The binder covers a compact surface of 50S ribosomal protein L15 from Betaproteobacteria: a short helix rich in leucine and alanine, flanked by loops that carry both nonpolar and charged side chains. The binder is a nanobody. All structures here are computer models, and every effect on binding is predicted from them, not measured.

Target sequence: MTRERNFEVRLTELERLPIDEIDLLALQAAGVVPGAALAAKVILSGAITRKVTLRGVGATKGARAAIEAAGGSVTE

Starting nanobody: QVQLQESGGGLVQSGGSLRLSCAASRNIIRDLAVGWYRQAPGNQRELVASIAVDGETAYVDSVKGRFTISRDIAENTVYLQMNSLNPEDTAVYYCKGVYIEGDRSYHYWGKGTQVTVSS

In silico complex, binder last:
């Protein structure tokens, strides 16, 4: 397994998290990405229906639109 | 309530070293994911190094090999050893901790410590 430093996160994975304020350290602490992760980017895979705030975590165009449609925000 | 306090900043000549400390007000370091961030004037705050709850570390390329993040659970403190400093490392350095308990995340920032590297 190649050790990756940049990780993709699916909308389905965000939907399942019980936390609303999400940055890289929060993703590591929740076990969504490994401790070696240096960056994360949310991709349009699955759906999100709850409000989340992304800070310092990227999103593809479609994922950003879905997050915002659910009332959330993305601040890179 | 958890508070993080940075110390160890200062003025140092190029090529020098500093060790930053981030002390927590409660015995919680074992359970925190901790990152060191820096912010130079006019720039966004950026992650430079992190240590996960399980102890795994990560470094951005610009500091890899020069900076070492570590923790001492008994002293409830996270450290950033900064070697081979150069003027581009000049910034305010912040520690950040994240603790997850049940369905809540808790985010803690220190107040920052200035590091100035002169040529």
């Amino acid at each position: 397994m190649t050790r990756e430093r940049n990780f993709e996160v699916r909308l389905t994975e965000l939907e399942r998290l019980p936390i609303d304020e999400i940055d890289l350290l929060a993703l590591q602490a929740a076990g969504v990405v490994p401790g070696a992760a240096l960056a994360a980017k949310v991709i349009l895979s699955g759906a999100i229906t709850r409000k989340v705030t992304l800070r310092g975590v990227g999103a593809t165009k479609g994922a950003r639109a879905a997050i915002e449609a659910a009332g959330g925000s993305v601040t890179e | 309530q958890v508070q993080l306090q940075e110390s160890g900043g200062g003025l140092v000549q190029s090529g020098g070293s500093l060790r930053l400390s981030c002390a927590a007000s409660r015995n919680i370091i074992r359970d925190l994911a901790v990152g060191w961030y820096r912010q130079a004037p006019g720039n966004q705050r950026e992650l430079v190094a992190s240590i996960a709850v399980d102890g795994e570390t990560a470094y951005v390329d610009s500091v890899k090999g020069r900076f070492t993040i570590s923790r001492d659970i008994a002293e409830n403190t996270v450290y950033l050893q900064m070697n081979s400093l150069n003027p581009e490392d000049t910034a305010v350095y912040y520690c950040k901790g994240v603790y997850i308990e049940g369905d809540r995340s808790y985010h803690y920032w220190g107040k920052g410590t200035q590091v100035t590297v002169s040529s």

Numbering runs sequentially along each chain, without an antibody scheme. At the outset, the binder's Ala33, Tyr37, Lys96, Val98 and Ile100 lie against the target helix, mostly around its Leu25 and Ala29. CDR3 also follows the target loop from Pro18 to Glu21, while CDR2 meets the loop from Gly35 to Leu38. Salt bridges join binder Lys96 to target Asp23 and binder Asp61 to target Arg5. Each trial makes swaps in the parent sequence, the best nanobody so far, and is compared with it.

Trial 1 puts alanine in place of Ser50 in CDR2 and arginine in place of His107 in CDR3, and the modelled interaction gets weaker. Arg107 forms a salt bridge with target Glu21 but lacks the histidine's hydrogen bond to that residue's backbone. Ala50 gives up a hydroxyl near target Gln28. Either loss could outweigh the new charge pair, and the parent sequence stays.

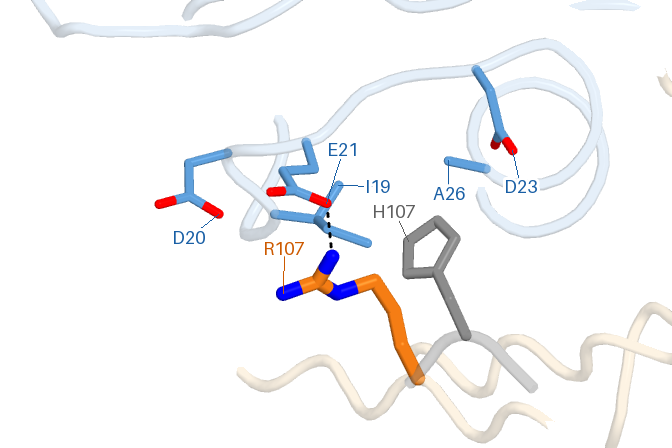
Arginine in place of His107 near target Ile19 and Glu21, with the old side chain gray, the new one orange and target residues blue. Dashes in these pictures mark polar contacts in a single prediction; the text follows the consensus of the predictions, so the two can differ.

Trial 2, with arginine in place of Tyr59 in CDR2 and glycine in place of Ser105 in CDR3, gives a better predicted binder. Where Ser105 rests on target Ile19, Gly105 makes a backbone-to-backbone hydrogen bond with target Pro18. The binder's Val98, Ile100 and His107 gain packing, although its Asp103 leaves target Pro18. Position 59 stays peripheral, so glycine's flexibility may be helping CDR3 settle, but neither swap is tested alone. Both are carried forward.

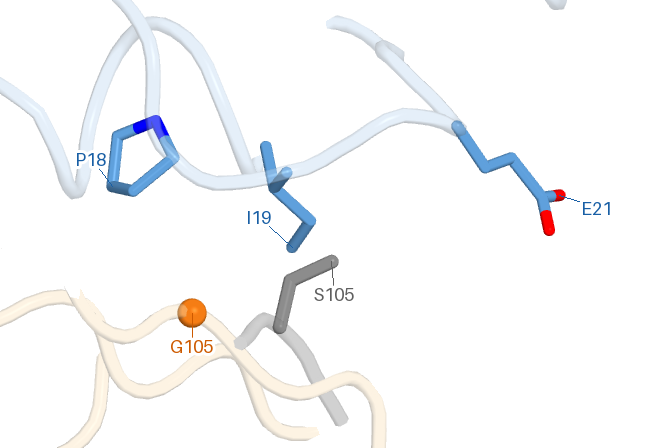
Glycine in place of Ser105, beside target Pro18, Ile19 and Glu21.

Trial 3 combines leucine in place of Ala52, aspartate in place of Val53, tyrosine in place of Arg59 and serine in place of Gly105. The calculation strongly disfavors it. Leu52 reaches target Gln28, and Asp53 finds no lasting partner. Ser105 keeps the backbone bond to target Pro18, yet Ile100 loses that proline and His107 loses target Ile19. The bond alone therefore seems insufficient without the surrounding CDR3 packing.

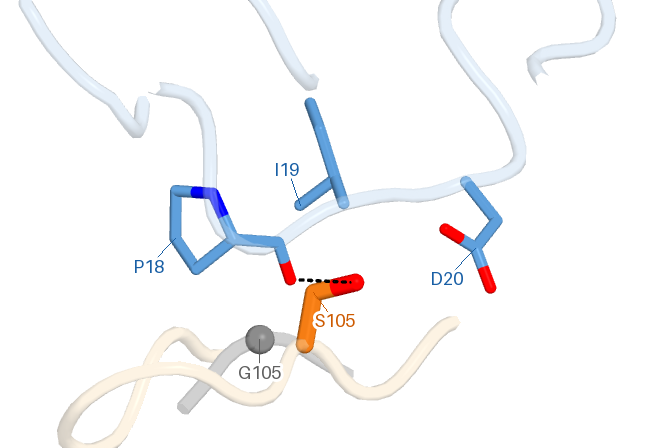
Serine in place of Gly105, beside target Pro18, Ile19 and Asp20.

Trial 4 introduces leucine in place of the binder's Gly35, threonine in place of Val98, isoleucine in place of Gly102 and tyrosine in place of Gly105. This is expected to be a much weaker binder. No reliable bound structure emerges, so the new contacts are unknown. In the parent sequence, Val98 sits on target Leu25, Ala26 and Ala29, a nonpolar patch that may suit threonine's hydroxyl poorly.

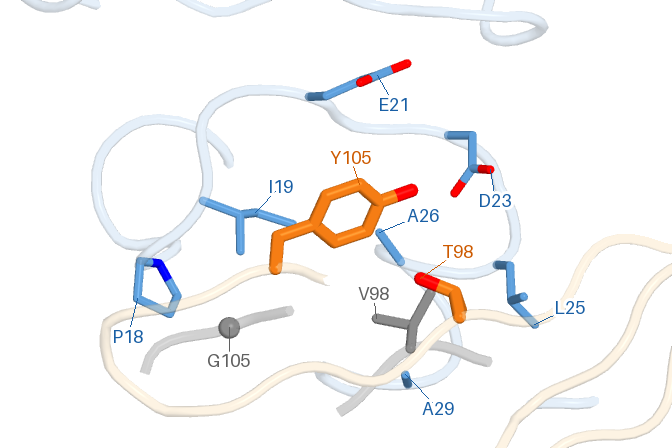
Threonine in place of Val98 and tyrosine in place of Gly105, with target Pro18, Leu25 and Ala29.

In trial 5, aspartate in place of Glu56 and proline in place of Ile100 are predicted to destabilize the complex greatly. Ile100 spans target Pro18, Ala29 and Ala30, whereas proline retains only Ala29 and may also constrain CDR3. In CDR2, the shorter Asp56 keeps target Gly35 but loses Ala36. Both swaps shorten the binder's reach, which plausibly accounts for the result.

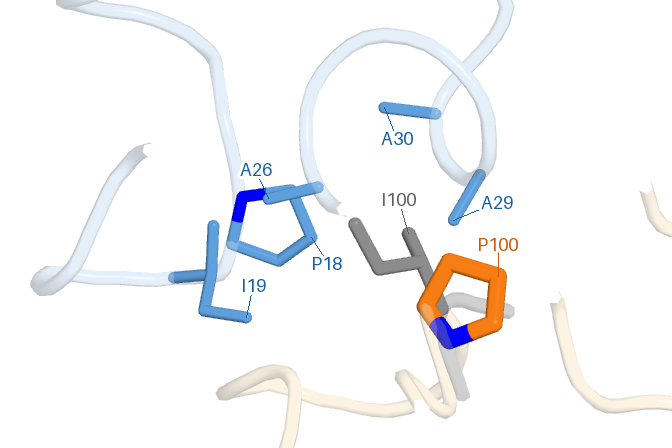
Proline in place of Ile100, with target Pro18, Ala29 and Ala30.

Trial 6 has methionine in place of Val34, tryptophan in place of Ser50, serine in place of Gly102 and methionine in place of Gly105. The modelled interaction gets far weaker, and the nanobody cannot be placed with confidence. Crowding is one possibility: tryptophan replaces a small residue close to target Leu25 and Gln28, and Met105 adds bulk where the backbone approaches target Pro18.

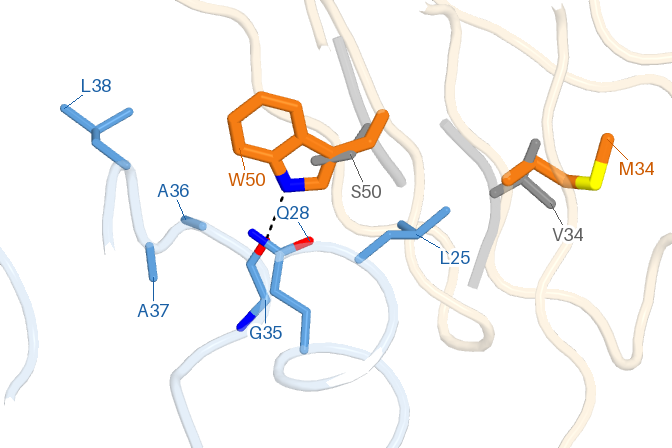
Tryptophan in place of Ser50 and methionine in place of Val34, with target Leu25, Gln28 and Gly35.

Trial 7 tests tryptophan in place of Ala33 and tyrosine in place of Gly35 in CDR1, with isoleucine in place of Ala58 and leucine in place of Arg59 in CDR2. It is a much poorer predicted binder, with no dependable bound arrangement. The original CDR1 residues are tiny and lie near target Leu25, so aromatic rings there may hold the helix away.

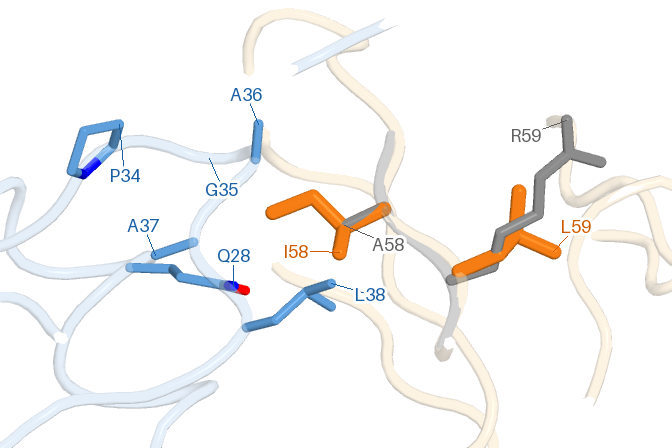
Isoleucine in place of Ala58 and leucine in place of Arg59, overlaid on the parent's pose near target Ala36 and Leu38.

Trial 8, serine in place of Glu56 and tyrosine in place of Gly102, leaves predicted binding essentially unchanged. Ser56 only grazes target Gly35 and Ala36, where glutamate makes closer contact, while binder Ala52 gains packing against that glycine. Tyr102, like its predecessor, merely brushes target Pro18. Both positions appear to have some tolerance, unless the effects cancel. Neither swap is kept.

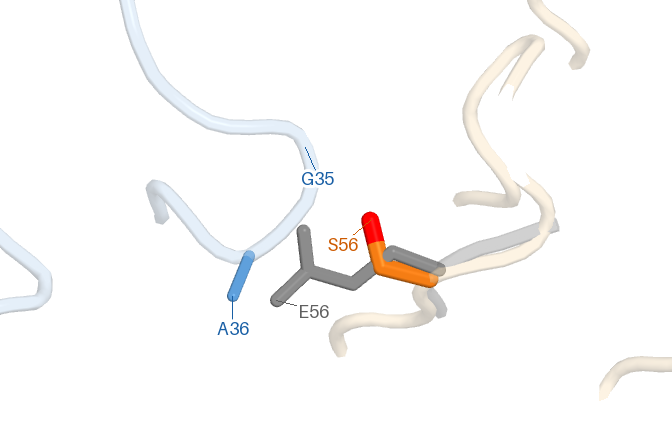
Serine in place of Glu56, beside target Gly35 and Ala36.

With arginine in place of Ser50 and serine in place of Thr57, trial 9 is disfavored by the calculation. Arg50 lies against target Leu25 and Gln28, and hydrogen-bonds to Gln28 and the backbone of target Ala37. Meanwhile, binder Ala33 loses target Leu25, and position 57 loses its faint contact. The cost of burying a long, charged side chain may exceed what the new bonds return.

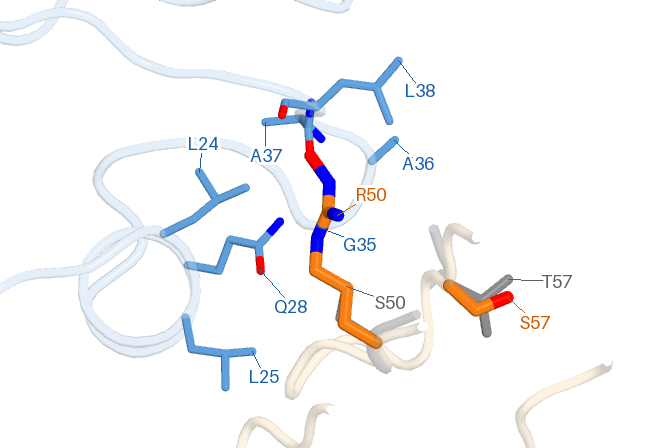
Arginine in place of Ser50 and serine in place of Thr57, with target Leu25, Gln28 and Ala37.

Trial 10 places threonine in place of Val34 and leucine in place of Gly105, and a much weaker binder is expected. Position 34 remains marginal to the interface. Leu105 reaches target Ile19 and Ala26, but the backbone bond to target Pro18 disappears, and both Ile100 and His107 lose packing on that loop. The leucine seems to gain its contacts by displacing its CDR3 neighbours.

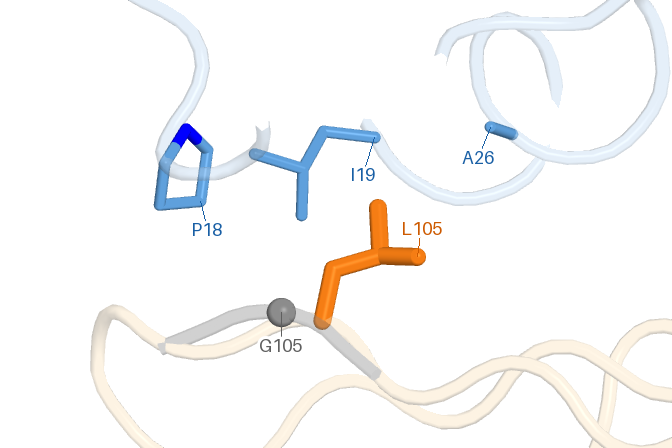
Leucine in place of Gly105, with target Pro18, Ile19 and Ala26.

In trial 11, arginine in place of Lys96 and isoleucine in place of Gly102 make the modelled interaction weaker. Arg96 preserves both the salt bridge to target Asp23 and the packing against target Leu25. Position 102 loses only a glancing touch on target Pro18, and contacts are gained elsewhere. The contacts do not explain this outcome.

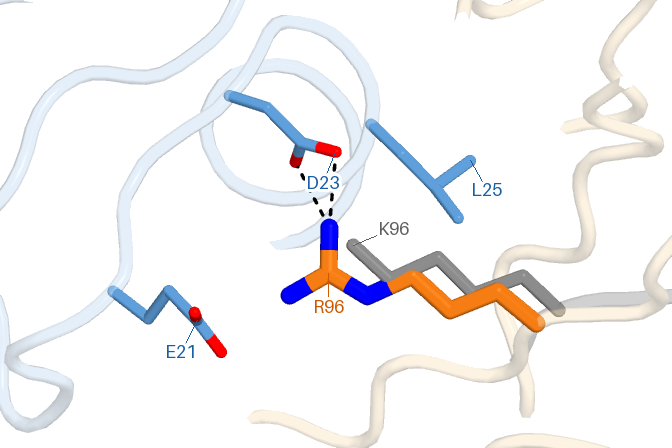
Arginine in place of Lys96, with target Asp23 and Leu25.

Trial 12 brings tryptophan in place of Ala33, aspartate in place of Ser50, lysine in place of Glu56 and phenylalanine in place of Tyr106. The set is predicted to destabilize the complex severely and yields no trustworthy structure. Tryptophan may not fit where alanine meets target Leu25 and Ala29, and Asp50 would bring a charge near the same leucine.

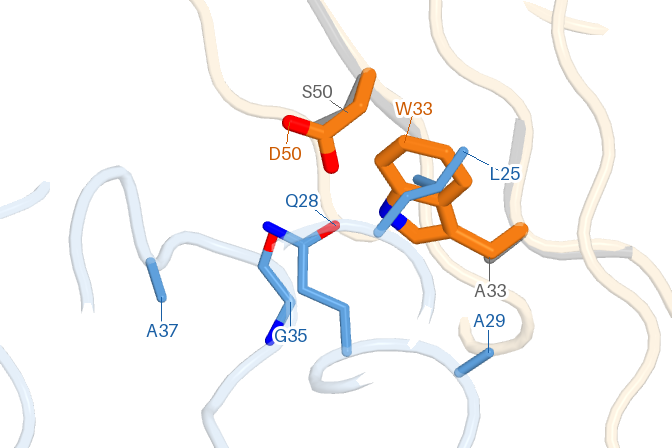
Tryptophan in place of Ala33 and aspartate in place of Ser50, overlaid on the parent's pose near target Leu25, Gln28 and Ala29.

Trial 13 pairs lysine in place of Ala58 with aspartate in place of Arg104, giving a poorer predicted binder. Lys58 keeps target Leu38 but trades packing on target Ala36 for a hydrogen bond to the Ala37 backbone. A charge may be ill suited to this nonpolar loop. The charge reversal at 104 could also matter, although its slight contact with target Pro18 is unchanged.

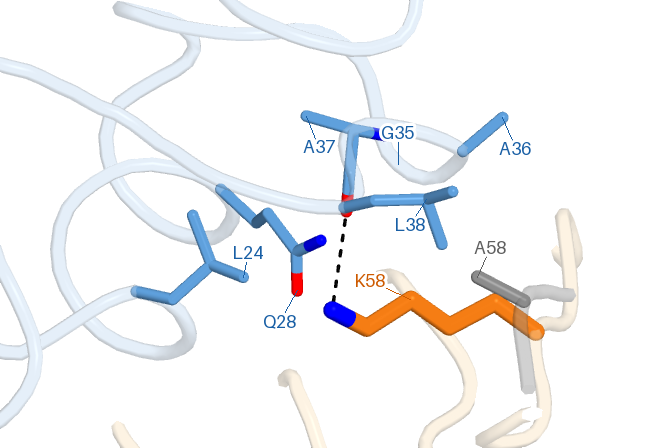
Lysine in place of Ala58, with target Ala36, Ala37 and Leu38.

With valine in place of Thr57 and asparagine in place of His107, trial 14 is favored by the calculation. Asn107 no longer packs against target Glu21, but it keeps the hydrogen bond to that backbone and the contact with target Ile19, suggesting that a compact amide is enough here. Val57 stays at the edge, and binder Ser50 gains a hydrogen bond to target Gln28. The contributions cannot be separated, and both swaps enter the parent sequence.

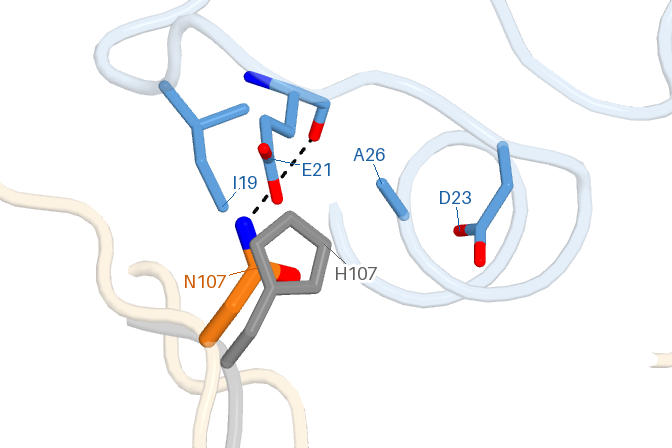
Asparagine in place of His107, with target Ile19 and Glu21.

Trial 15 tries tyrosine in place of Val34 and isoleucine in place of Gly105, and the modelled interaction gets much weaker. The bound geometry is too uncertain to read. A branched side chain at 105 could obstruct the close approach to target Pro18, while the ring at 34 could disturb the nanobody's own packing.

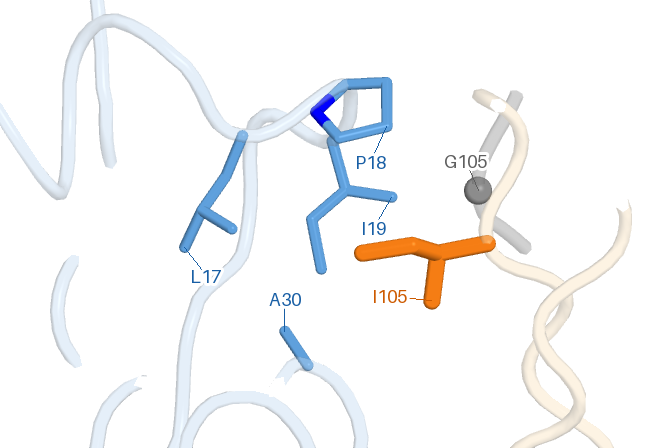
Isoleucine in place of Gly105, with target Pro18, Ile19 and Ala30.

Trial 16 combines methionine in place of Val34, leucine in place of Ala52, threonine in place of Val57 and tyrosine in place of Ala58. Together they are predicted to stabilize the complex. Leu52 rests on target Gln28, beyond alanine's reach, and Tyr58 covers target Gly35 as well as Ala36, small residues that plausibly suit a flat ring. Met34 still only skims target Leu25. Elsewhere, binder Gln44 meets target Glu76 and Lys96 adds packing on target Asp23, while Ala33 loses target Leu25 and Ser50 and Glu56 lose hydrogen bonds. Broader CDR2 packing may outweigh those losses. All four swaps are carried forward.

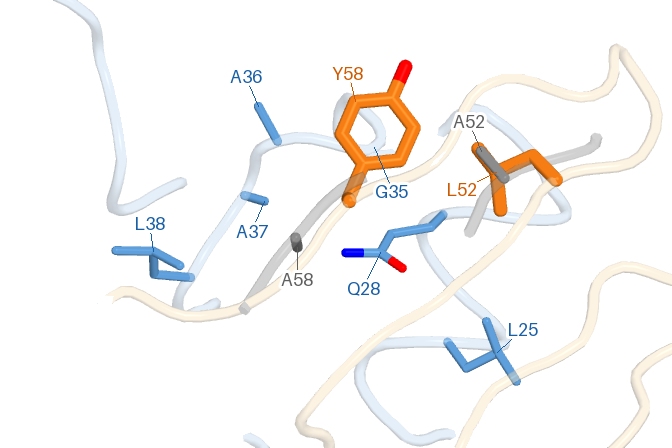
Tyrosine in place of Ala58 and leucine in place of Ala52, with target Gln28, Gly35 and Ala36.

Trial 17 has histidine in place of Leu52, glutamine in place of Tyr58, leucine in place of Ile100 and isoleucine in place of Gly102. It is a far poorer predicted binder. His52 makes only slight contact with target Gln28, and Gln58 meets the same target residues as tyrosine. Leu100 adds target Ile19, while Ile102 stays peripheral. A more polar CDR2 face may be costly, but the contacts hardly explain so large a drop.

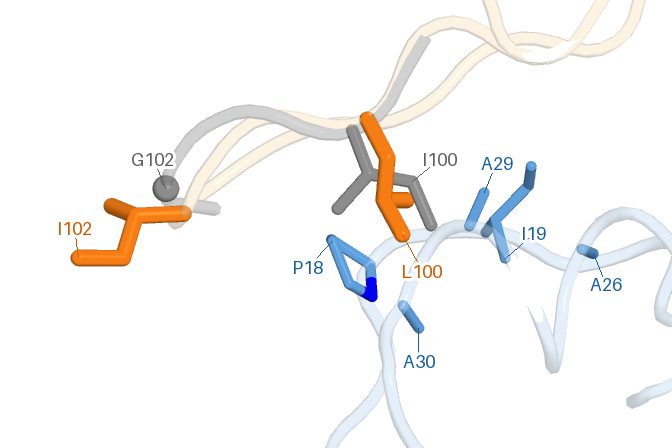
Leucine in place of Ile100 and isoleucine in place of Gly102, with target Pro18, Ile19 and Ala29.

Trial 18 introduces methionine in place of Leu52, leucine in place of both Tyr58 and Val98, and lysine in place of Asn107. The calculation disfavors it heavily. Met52 and Leu98 keep their predecessors' partners, while Leu58 shifts from target Gly35 toward Leu38. Lys107 forms a salt bridge with target Glu21 but gives up the backbone bond and target Ile19. Packing on target Asp23 and Glu76 also lapses. As in trial 1, the charge pair may be a poor substitute for the backbone bond.

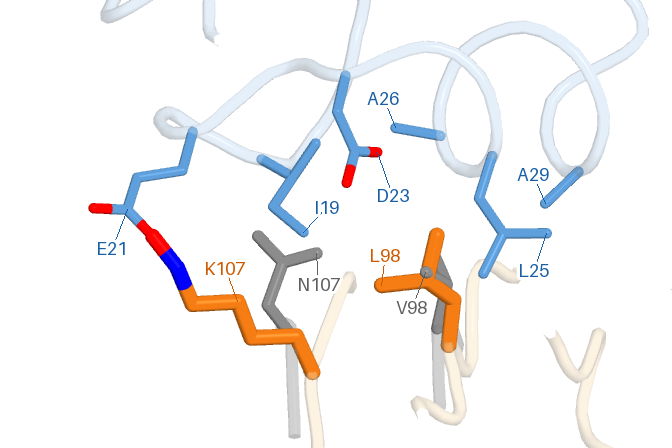
Leucine in place of Val98 and lysine in place of Asn107, with target Glu21, Leu25 and Ala26.

Trial 19, with leucine in place of Tyr58 and tyrosine in place of Ile100, is expected to give a weaker binder. Tyr100 keeps isoleucine's partners, adds target Ile19 and hydrogen-bonds to the backbone of target Ala26. Leu58 again leaves target Gly35 for Leu38, and binder Gln44 loses its packing on target Glu76. Either the missing ring at 58 or the added bulk at 100 could be responsible, and the parent sequence stays.

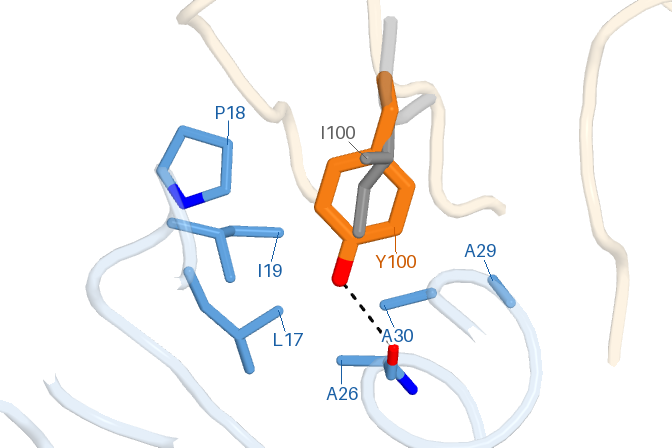
Tyrosine in place of Ile100, with target Pro18, Ile19, Ala26 and Ala29.

The best design overall comes from trial 16 and is a far better predicted binder than the starting nanobody, with a confidently modelled interface. It differs from the start by Met34, Leu52, Tyr58, Arg59, Gly105 and Asn107.

Final nanobody: QVQLQESGGGLVQSGGSLRLSCAASRNIIRDLAMGWYRQAPGNQRELVASILVDGETYRVDSVKGRFTISRDIAENTVYLQMNSLNPEDTAVYYCKGVYIEGDRGYNYWGKGTQVTVSS

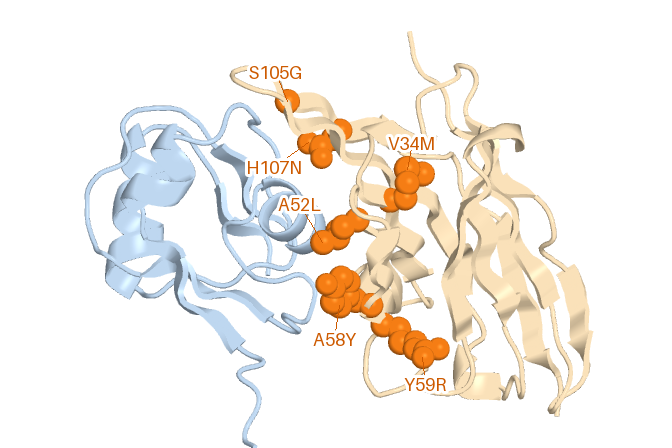
The whole final complex, with the target pale blue, the binder pale orange and the side chains that differ from the start as orange spheres.

Against this target, the predictions favor a close nonpolar fit around the helix. The binder's small Ala33 and aliphatic Val98 and Ile100 surround target Ala29, while its framework Tyr37 and Leu47 help cover target Leu25. Polar anchors border that patch: binder Lys96 and Tyr37 engage target Asp23, Asp61 pairs with target Arg5, and Gln44 bonds to target Glu76. Along the target's Pro18 to Glu21 loop, the preferred design bonds to the backbone through glycine at 105 and a compact, neutral asparagine at 107. In CDR2, it has leucine at 52 against target Gln28 and an aromatic ring at 58 over target Gly35 and Ala36.

The calculation disfavors variants with bulky residues at binder positions 33, 35, 50 or 105, proline at 100, or long positive side chains at 58 or 107. Because the swaps come in groups, these are patterns and not isolated effects. Across them, the predictions favor preserving the CDR3 packing and backbone hydrogen bonds over adding a salt bridge or a larger side chain at their expense.